User: The target is a polyketide cyclase/dehydrase from Rhodobacterales, and the binder is an 86-residue minibinder.
Target sequence: MTHNIQATREIPATANDLWKTVSQMIGMETSCPGLIRESDVLDADGTQPRRSCVMRNGGALTERILLRDDATRTFIYAIDSHPMPAKIVVGTIRIDDLGDGKSQVSWAADMVLGPASADHFAGMVQGMYEGGLASLEAHHTT
Starting binder sequence: SIFDLLKIMIKFAKKKGNQDALRILLVILLMVEEEVEEFEKARKKGDDEAFKEVFEEFLEDLIEFVEENPEELKEFLKEFFEEMKQ

The predicted pose of the binder on its target:
């Protein structure tokens, strides 16, 4: 069963500054400290760069970077090692320049979920993305 | 093969800077990858019922996903078909 969720936030920071943070493959424990305890780059030299994350709850996941497009400030990734109820999780982050030192950041997930707990998992991801955008704003406005 | 077609479509979407199509096609590519893995598991077991269930679940998930993204996919396919006429 498929689910799509999206979190959106206006952040008083330039699109280029936000893109530098989002398109980096490391430093998520600095930009999203409430969620990520550790992050590291795996296989940075391949056609699909990968990274790992250890969440503060102890959960571990790995991600494949599918697209980093500077021209459209679009970052797309897939989760390779993920929570039990999800078959596919594809995350998309877009940064749109609003002018006057402000940007709109959207973070969406396209998911294929198992039949049990699908709504709960999608709700959890929604909350994580909302919290992640708040952390991103705090990182750029402190 | 379906992989070959998807890869041609993804290459075209990237050339055109079509972010929505890229997202949609990449999700579909991952669905097909997952499908192939599940088919191989069912095939090795000789389990015809599991094989049928894998295919039915794939089709249900694919149809649901396509129906969630109808305009973006429709616009992309129009562009892609115009390119194929040449």
């Amino acid at each position: 069963m498929t689910h799509n969720i999206q979190a959106t936030r206006e952040i008083p920071a330039t699109a280029n500054d936000l893109w530098k943070t989002v398109s980096q493959m490391i430093g998520m424990e600095t930009s999203c400290p409430g969620l990520i305890r550790e992050s590291d780059v795996l296989d940075a030299d391949g056609t699909q760069p990968r990274r790992s994350c250890v969440m503060r709850n102890g959960g571990a996941l790995t991600e494949r970077i599918l697209l980093r497009d500077d021209a459209t400030r679009t970052f797309i990734y897939a989760i390779d090692s993920h929570p039990m109820p999800a078959k596919i999780v594809v995350g998309t982050i877009r940064i749109d320049d609003l002018g006057d030192g402000k940007s709109q950041v959207s973070w969406a997930a396209d998911m294929v979920l198992g039949p049990a707990s699908a709504d709960h998992f999608a709700g959890m991801v929604q909350g994580m993305y909302e919290g992640g955008l708040a952390s991103l704003e705090a990182h750029h406005t402190t | 093969s379906i992989f070959d077609l998807l890869k041609i479509m993804i290459k075209f979407a990237k050339k055109k800077g079509n972010q929505d199509a890229l997202r949609i096609l990449l999700v579909i590519l991952l669905m097909v990858e997952e499908e192939v893995e599940e088919f191989e598991k069912a095939r090795k077991k000789g389990d015809d019922e599991a094989f049928k269930e894998v295919f039915e679940e794939f089709l249900e998930d694919l149809i649901e996903f396509v129906e969630e993204n109808p305009e973006e996919l429709k616009e992309f396919l129009k562009e892609f078909f115009e390119e194929m006429k040449q």
Structures and binding outcomes alike are computed here, not measured, so experiments might show something different.

User: The first candidate makes two swaps on helix 2 of the binder, D20Y and M31K. Which direction does binding move?

Expert: Downward, and by a large margin, in the prediction. The starting design stays the best design so far. There, binder D20 forms a salt bridge with target R94, and binder M31 packs against target I88. The variant has no reliable modelled pose, so its new contacts can't be read. A likely reason is charge: tyrosine can't pair ionically with R94, and lysine brings a charge to a greasy contact. The two effects can't be separated.

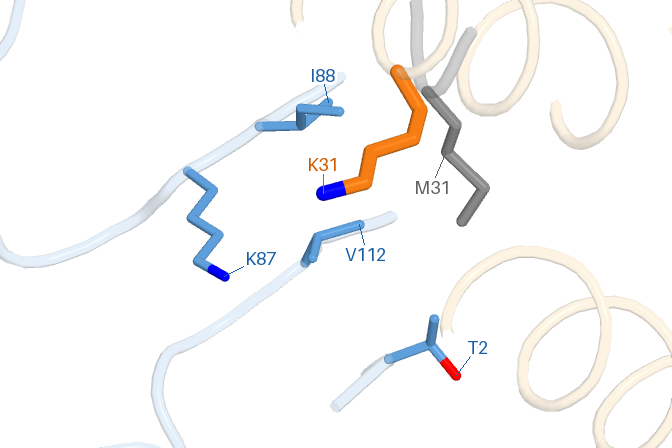
Close-up of M31K, with the old side chain in gray, the new one in orange and target residues T2, K87, I88 and V112 in blue. Each close-up shows one of several predicted models, with close polar atoms joined by dashes; a bond that most other predictions lack is treated as absent in the text.

User: Next come L22M on helix 2 and D61N on helix 3. Could you say whether this pair is a favourable change for binding the target?

Expert: Yes, favourable: predicted binding improves, and both swaps are carried forward. The contacts hardly change, though. Binder M22 still packs on target L67, as L22 did, and N61 keeps the side-chain H-bond that D61 made to the backbone of target M1. So the contacts don't explain the gain, and neither swap can claim it alone.

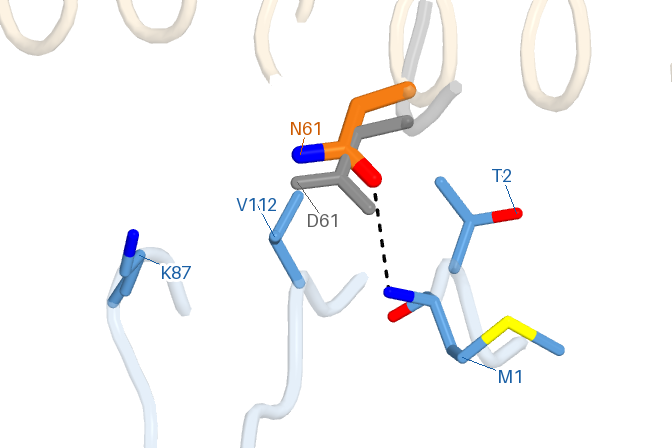
Close-up of D61N beside target residues M1, T2, K87 and V112.

User: True or false: with R23P on helix 2 and F65K on helix 3, the variant would outperform the best design so far.

Expert: False; it is predicted to underperform badly, and neither swap is kept. Binder R23 has a salt bridge with target D110, and binder F65 packs on the same residue. No dependable pose emerges for the variant. Proline probably does harm here, since it has no charge for D110 and tends to disrupt a helix when placed inside one. What F65K contributes is unknown.

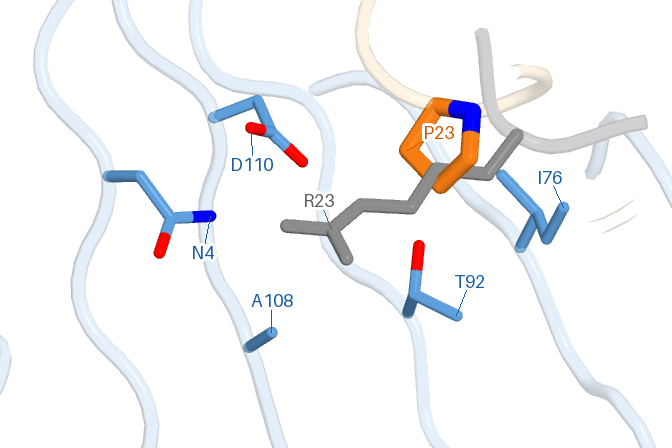
Close-up of R23P near target residues N4, I76, T92, A108 and D110.

User: Report the expected outcome of Q19P, near the start of helix 2, together with L26Q further along it.

Expert: Likely improved relative to the best design so far, so both swaps carry forward. Binder Q19 packs on target T72 and R94 and H-bonds to both, as well as to T74. P19 gives up those H-bonds but packs on all three residues. Q26 still packs on target L66 and I76, as L26 did, and neighbouring M22 gains a contact with target D69. Proline is often tolerated in a helix's first turn, which may be why it is acceptable here, but the contacts don't show where the gain comes from.

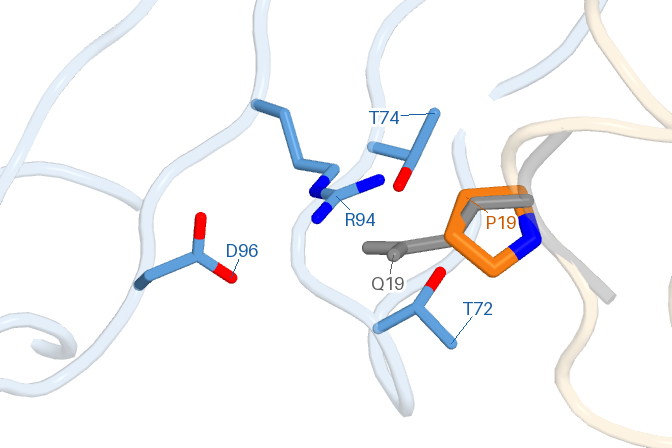
Close-up of Q19P with target residues T72, T74, R94 and D96.

User: Now G17E, in the loop before helix 2, and R23W. Which describes the variant better: a stronger binder than the best design so far, or a weaker one?

Expert: A much weaker one, by prediction, so the best design so far stands. Binder G17 only grazes target T72, whereas R23 packs on target T92 and D110 and holds its salt bridge with D110. The variant's pose is too uncertain to read. Tryptophan is large but uncharged, so losing the ion pair is a plausible cause, with G17E's share unresolved.

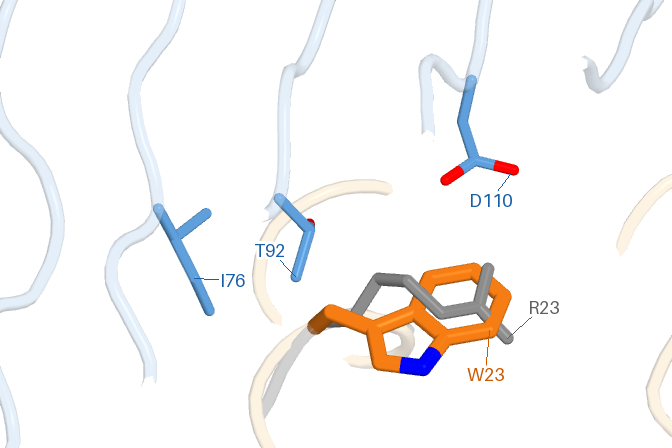
Close-up of R23W with target residues I76, T92 and D110.

User: True or false: N61L and E64L, both on helix 3, would favor binding to the target.

Expert: False; the pair is expected to disfavor binding strongly, and it is dropped. Binder N61 loses its H-bond to the backbone of target M1, and L61 packs on target V112 instead. Binder E64 had H-bonded to both the backbone and side chain of target T2, while L64 makes only slight contact there. Leucine's side chain can't form H-bonds, which probably explains much of the loss.

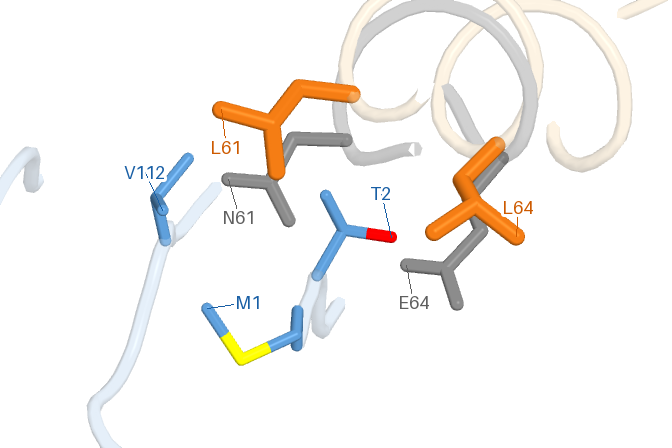
Close-up of N61L and E64L at target residues M1, T2 and V112.

User: With P19D and E33W on helix 2, which direction does binding move?

Expert: Sharply downward, according to the prediction, so P19 and E33 remain. P19 packs on target T72, T74 and R94, and binder E33 forms a salt bridge with target R64. The modelled pose of the variant can't be trusted. Tryptophan has no negative charge to offer R64, a likely part of the problem, but P19D could matter too.

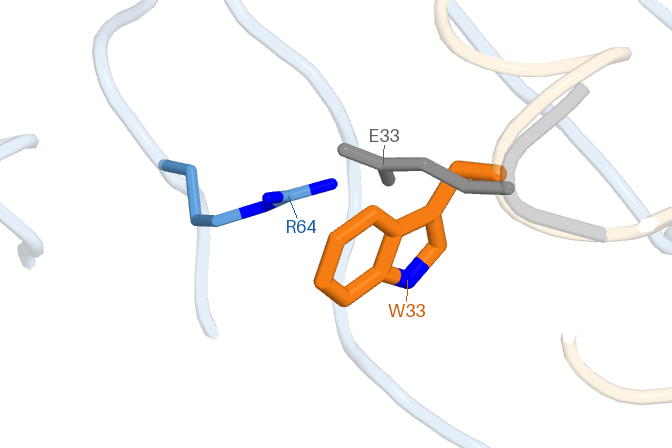
Close-up of E33W laid onto the earlier design's pose, with target residue R64.

User: Could you say whether V27W on helix 2, with F65Y on helix 3, is a favourable change?

Expert: No, it is strongly unfavourable in the prediction, and the best design so far is unchanged. Binder V27 packs on target V90 and D110. W27 reaches those plus I88, M111 and V112, and Y65 still packs on D110. Yet binder E33 loses its salt bridge with target R64, and E68 its H-bond to target T2. Tryptophan's bulk may be forcing these losses: more contact at one position doesn't guarantee a better interface.

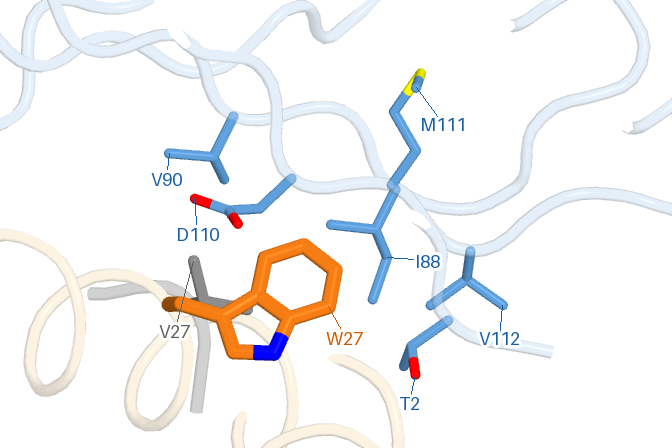
Close-up of V27W among target residues T2, I88, V90, D110, M111 and V112.

User: True or false: the variant with R23M and E34R, both on helix 2, would outperform the best design so far.

Expert: False; it is predicted to underperform, though less severely than many failures so far, and it isn't kept. Binder M23 still packs on target T92 and D110 but has no salt bridge. R34 packs on target I88 and H-bonds to the backbone of K87, yet sits close to target R64, another positive charge. Unfavourable charge changes at both positions are the likely reason.

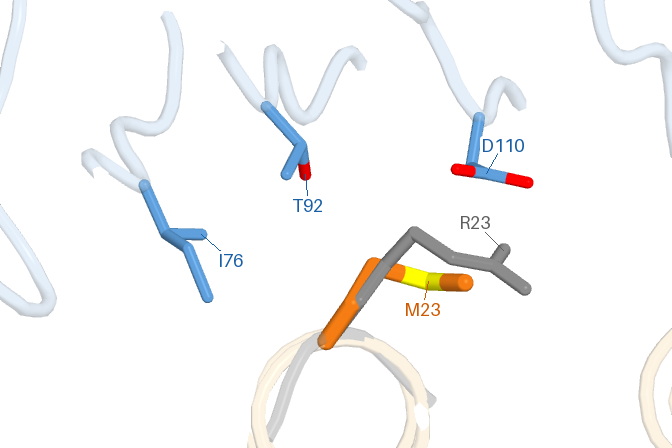
Close-up of R23M with target residues I76, T92 and D110.

User: Report the expected outcome of K14N on helix 1 with R23Y on helix 2.

Expert: Likely much impaired relative to the best design so far, which therefore stays. Binder K14 packs on target D69, and R23 holds its salt bridge with target D110. The model doesn't settle on a believable pose for the variant. Both swaps remove a positive charge facing an acidic target residue, which may be the cause, but the pair doesn't show which matters more.

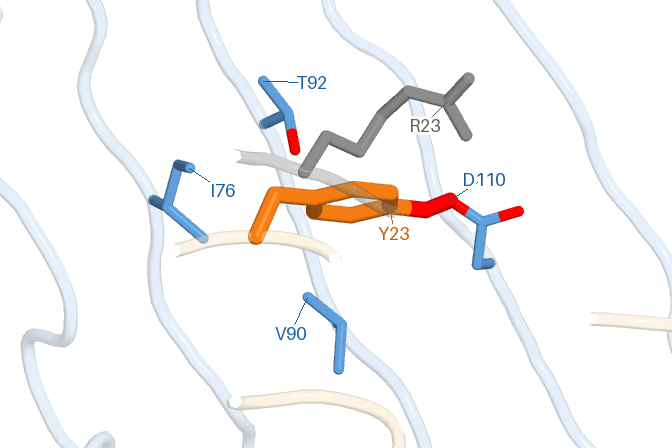
Close-up of R23Y with target residues I76, V90, T92 and D110.

User: E64Q and F65W sit side by side on helix 3. Is the variant a stronger binder than the best design so far, or a weaker one?

Expert: Neither; it is predicted to bind about equally, and the best design so far is retained. Binder Q64 keeps both H-bonds to target T2 and also packs on M1, while W65 still packs on target D110. Glutamine can H-bond without a charge, and tryptophan is still aromatic, so both roles are probably preserved.

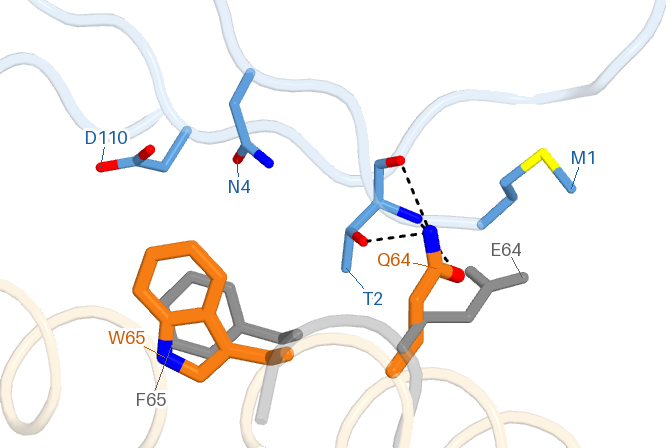
Close-up of E64Q and F65W with target residues M1, T2, N4 and D110.

User: True or false: E34F on helix 2 and F65E on helix 3 would favor binding.

Expert: False; the pair is predicted to disfavor it, so neither swap is adopted. Binder F34 packs on target K87 and I88, where E34 made only light contact. E65, however, replaces F65's packing with a negative charge close to target D110, and binder E68 loses its H-bond to target T2. Repulsion between the two acids is a reasonable suspect, although E34F isn't cleared.

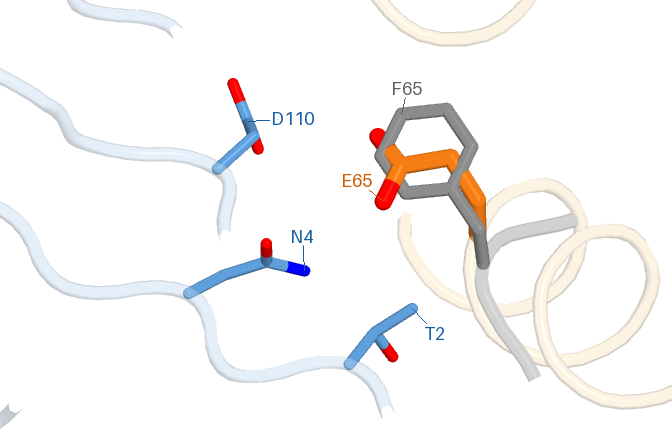
Close-up of F65E near target residues T2, N4 and D110.

User: Which direction does binding move with R23Y and E34Q, both on helix 2?

Expert: Far downward, as predicted, leaving the best design so far in place. Binder R23 again gives up its salt bridge with target D110, and E34 its light contact with target K87 and I88. With no trustworthy pose, the new contacts are unknown. Losing R23's charge is the likelier cause, since E34 contributes little contact, but that remains an inference.

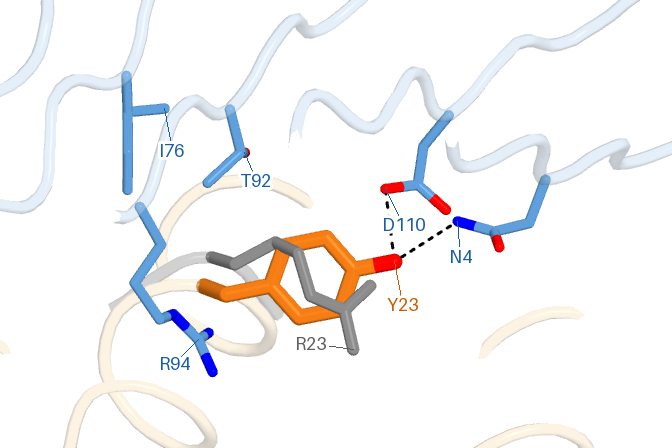
Close-up of R23Y with target residues N4, I76, T92, R94 and D110.

User: L30F and M31Q are neighbours on helix 2. Could you say whether they are a favourable change?

Expert: No, they are predicted to be highly unfavourable, and L30 and M31 stay. Binder L30 packs on target L66 and I88. F30 spreads over those and R64, A78 and V90, while Q31 still packs on I88, as M31 did. The contact list looks richer, so it doesn't explain the loss. Phenylalanine may simply be too large here, or glutamine too polar.

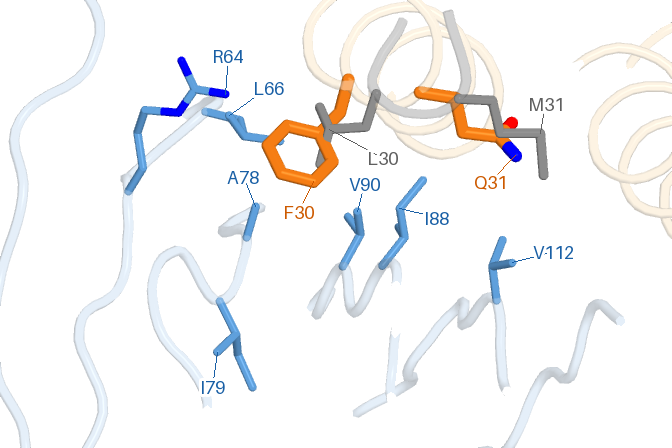
Close-up of L30F and M31Q among target residues R64, L66, A78, I79, I88, V90 and V112.

User: True or false: with L30V on helix 2 and E68K on helix 3, the variant would outperform the best design so far.

Expert: True; it is predicted to outperform it, and both swaps carry forward. Binder V30 lets go of target L66 but packs on I88 and V90. K68 H-bonds to the side chain and backbone of target T2, whereas E68 H-bonded to T2 and N4. A smaller greasy side chain may suit this spot, but the gain belongs to the pair.

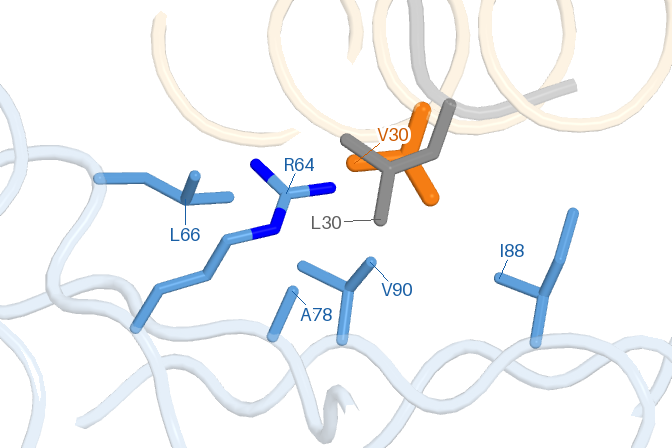
Close-up of L30V with target residues R64, L66, A78, I88 and V90.

User: Report the expected outcome of R23Y with V30A, both on helix 2.

Expert: Likely far worse than the best design so far, so V30 and R23 remain. Binder Y23 packs widely, on target I76, V90, G91, T92 and D110, and even H-bonds to D110, but the salt bridge is gone. A30 hardly reaches target I88 and V90. Lost charge at 23 and lost bulk at 30 are both plausible causes.

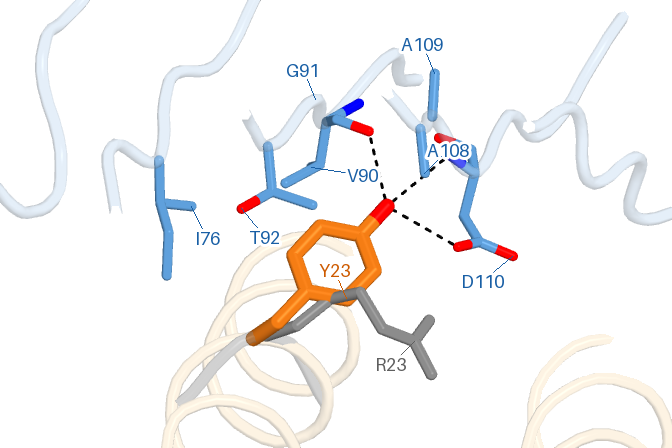
Close-up of R23Y with target residues I76, V90, G91, T92, A108, A109 and D110.

User: Take G17Q in the loop and F65H on helix 3. Stronger binder than the best design so far, or weaker?

Expert: Neither; the two are predicted to be about level, and the best design so far is kept. Binder Q17 gains packing on target A71 and T72. H65 touches target D110 only lightly, and binder K14 and M22 lose contacts with target D69 and T74. These modest gains and losses may offset each other.

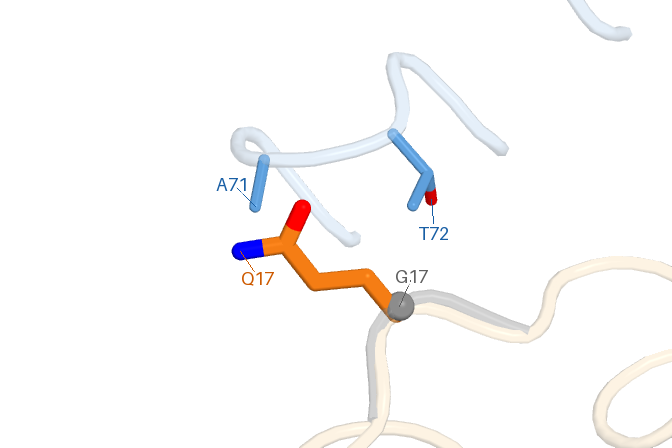
Close-up of G17Q with target residues A71 and T72.

User: True or false: K14E on helix 1 and N61D on helix 3 would favor binding.

Expert: False; binding is predicted to be essentially unaffected, so the best design so far stays. Binder E14 still packs on target L67 but leaves D69, as might be expected between two acids. D61 keeps the H-bond to the backbone of target M1 while losing N61's packing on V112. Either side chain at 61 can make that H-bond, which may be why the swap is tolerated.

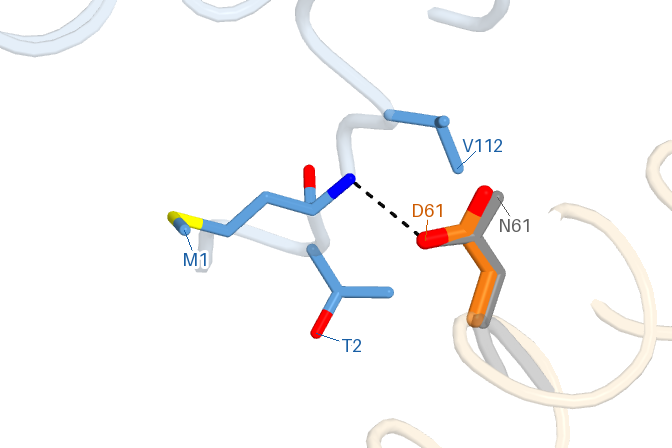
Close-up of N61D with target residues M1, T2 and V112.

User: Which design is the overall best?

Expert: The one that took on L30V and E68K, which also carries L22M, D61N, Q19P and L26Q. It is predicted to bind far better than the starting design.
Final binder sequence: SIFDLLKIMIKFAKKKGNPDAMRILQVILVMVEEEVEEFEKARKKGDDEAFKEVFEEFLENLIEFVEKNPEELKEFLKEFFEEMKQ

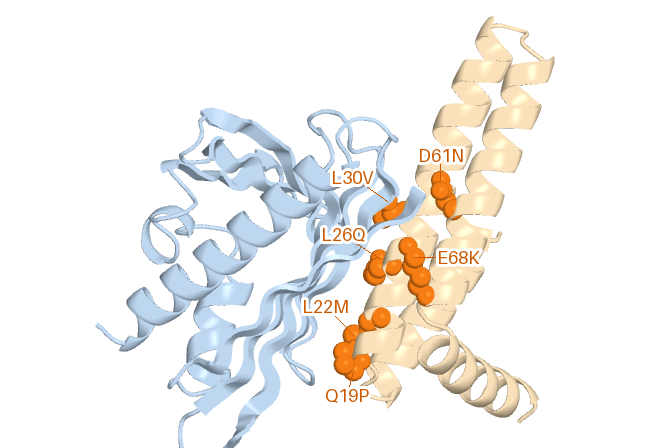
The whole final complex, with the target in pale blue, the binder in pale orange and the side chains that differ from the start as orange spheres.

User: So what does this target want from a binder?

Expert: The predictions favor a helix 2 that matches charges at its edges and packs snugly between them. R23 should stay arginine, opposite target D110: proline, tryptophan, methionine and tyrosine all appear in losing candidates, though always with a partner swap. Acids at 20 and 33 suit target R94 and R64, and their only replacements, both aromatic, come in heavy losses.

Between them, positions 27, 30 and 31 face target I88 and V90 and call for greasy side chains of moderate size. Valine fits at 30, while phenylalanine and alanine both sit in failed pairs. Lysine and glutamine at 31 fare no better, again in pairs. At 19, proline's packing on T72, T74 and R94 is favored over aspartate.

On helix 3, positions 61 and 64 need side chains that can H-bond to target M1 and T2. Asparagine or aspartate works at 61, and glutamate or glutamine at 64; leucine at both is best avoided. Position 65 tolerates phenylalanine, tryptophan or histidine, but an acid there faces D110. Above all, the predictions warn against trading a matched charge for bulk, or placing like charges together.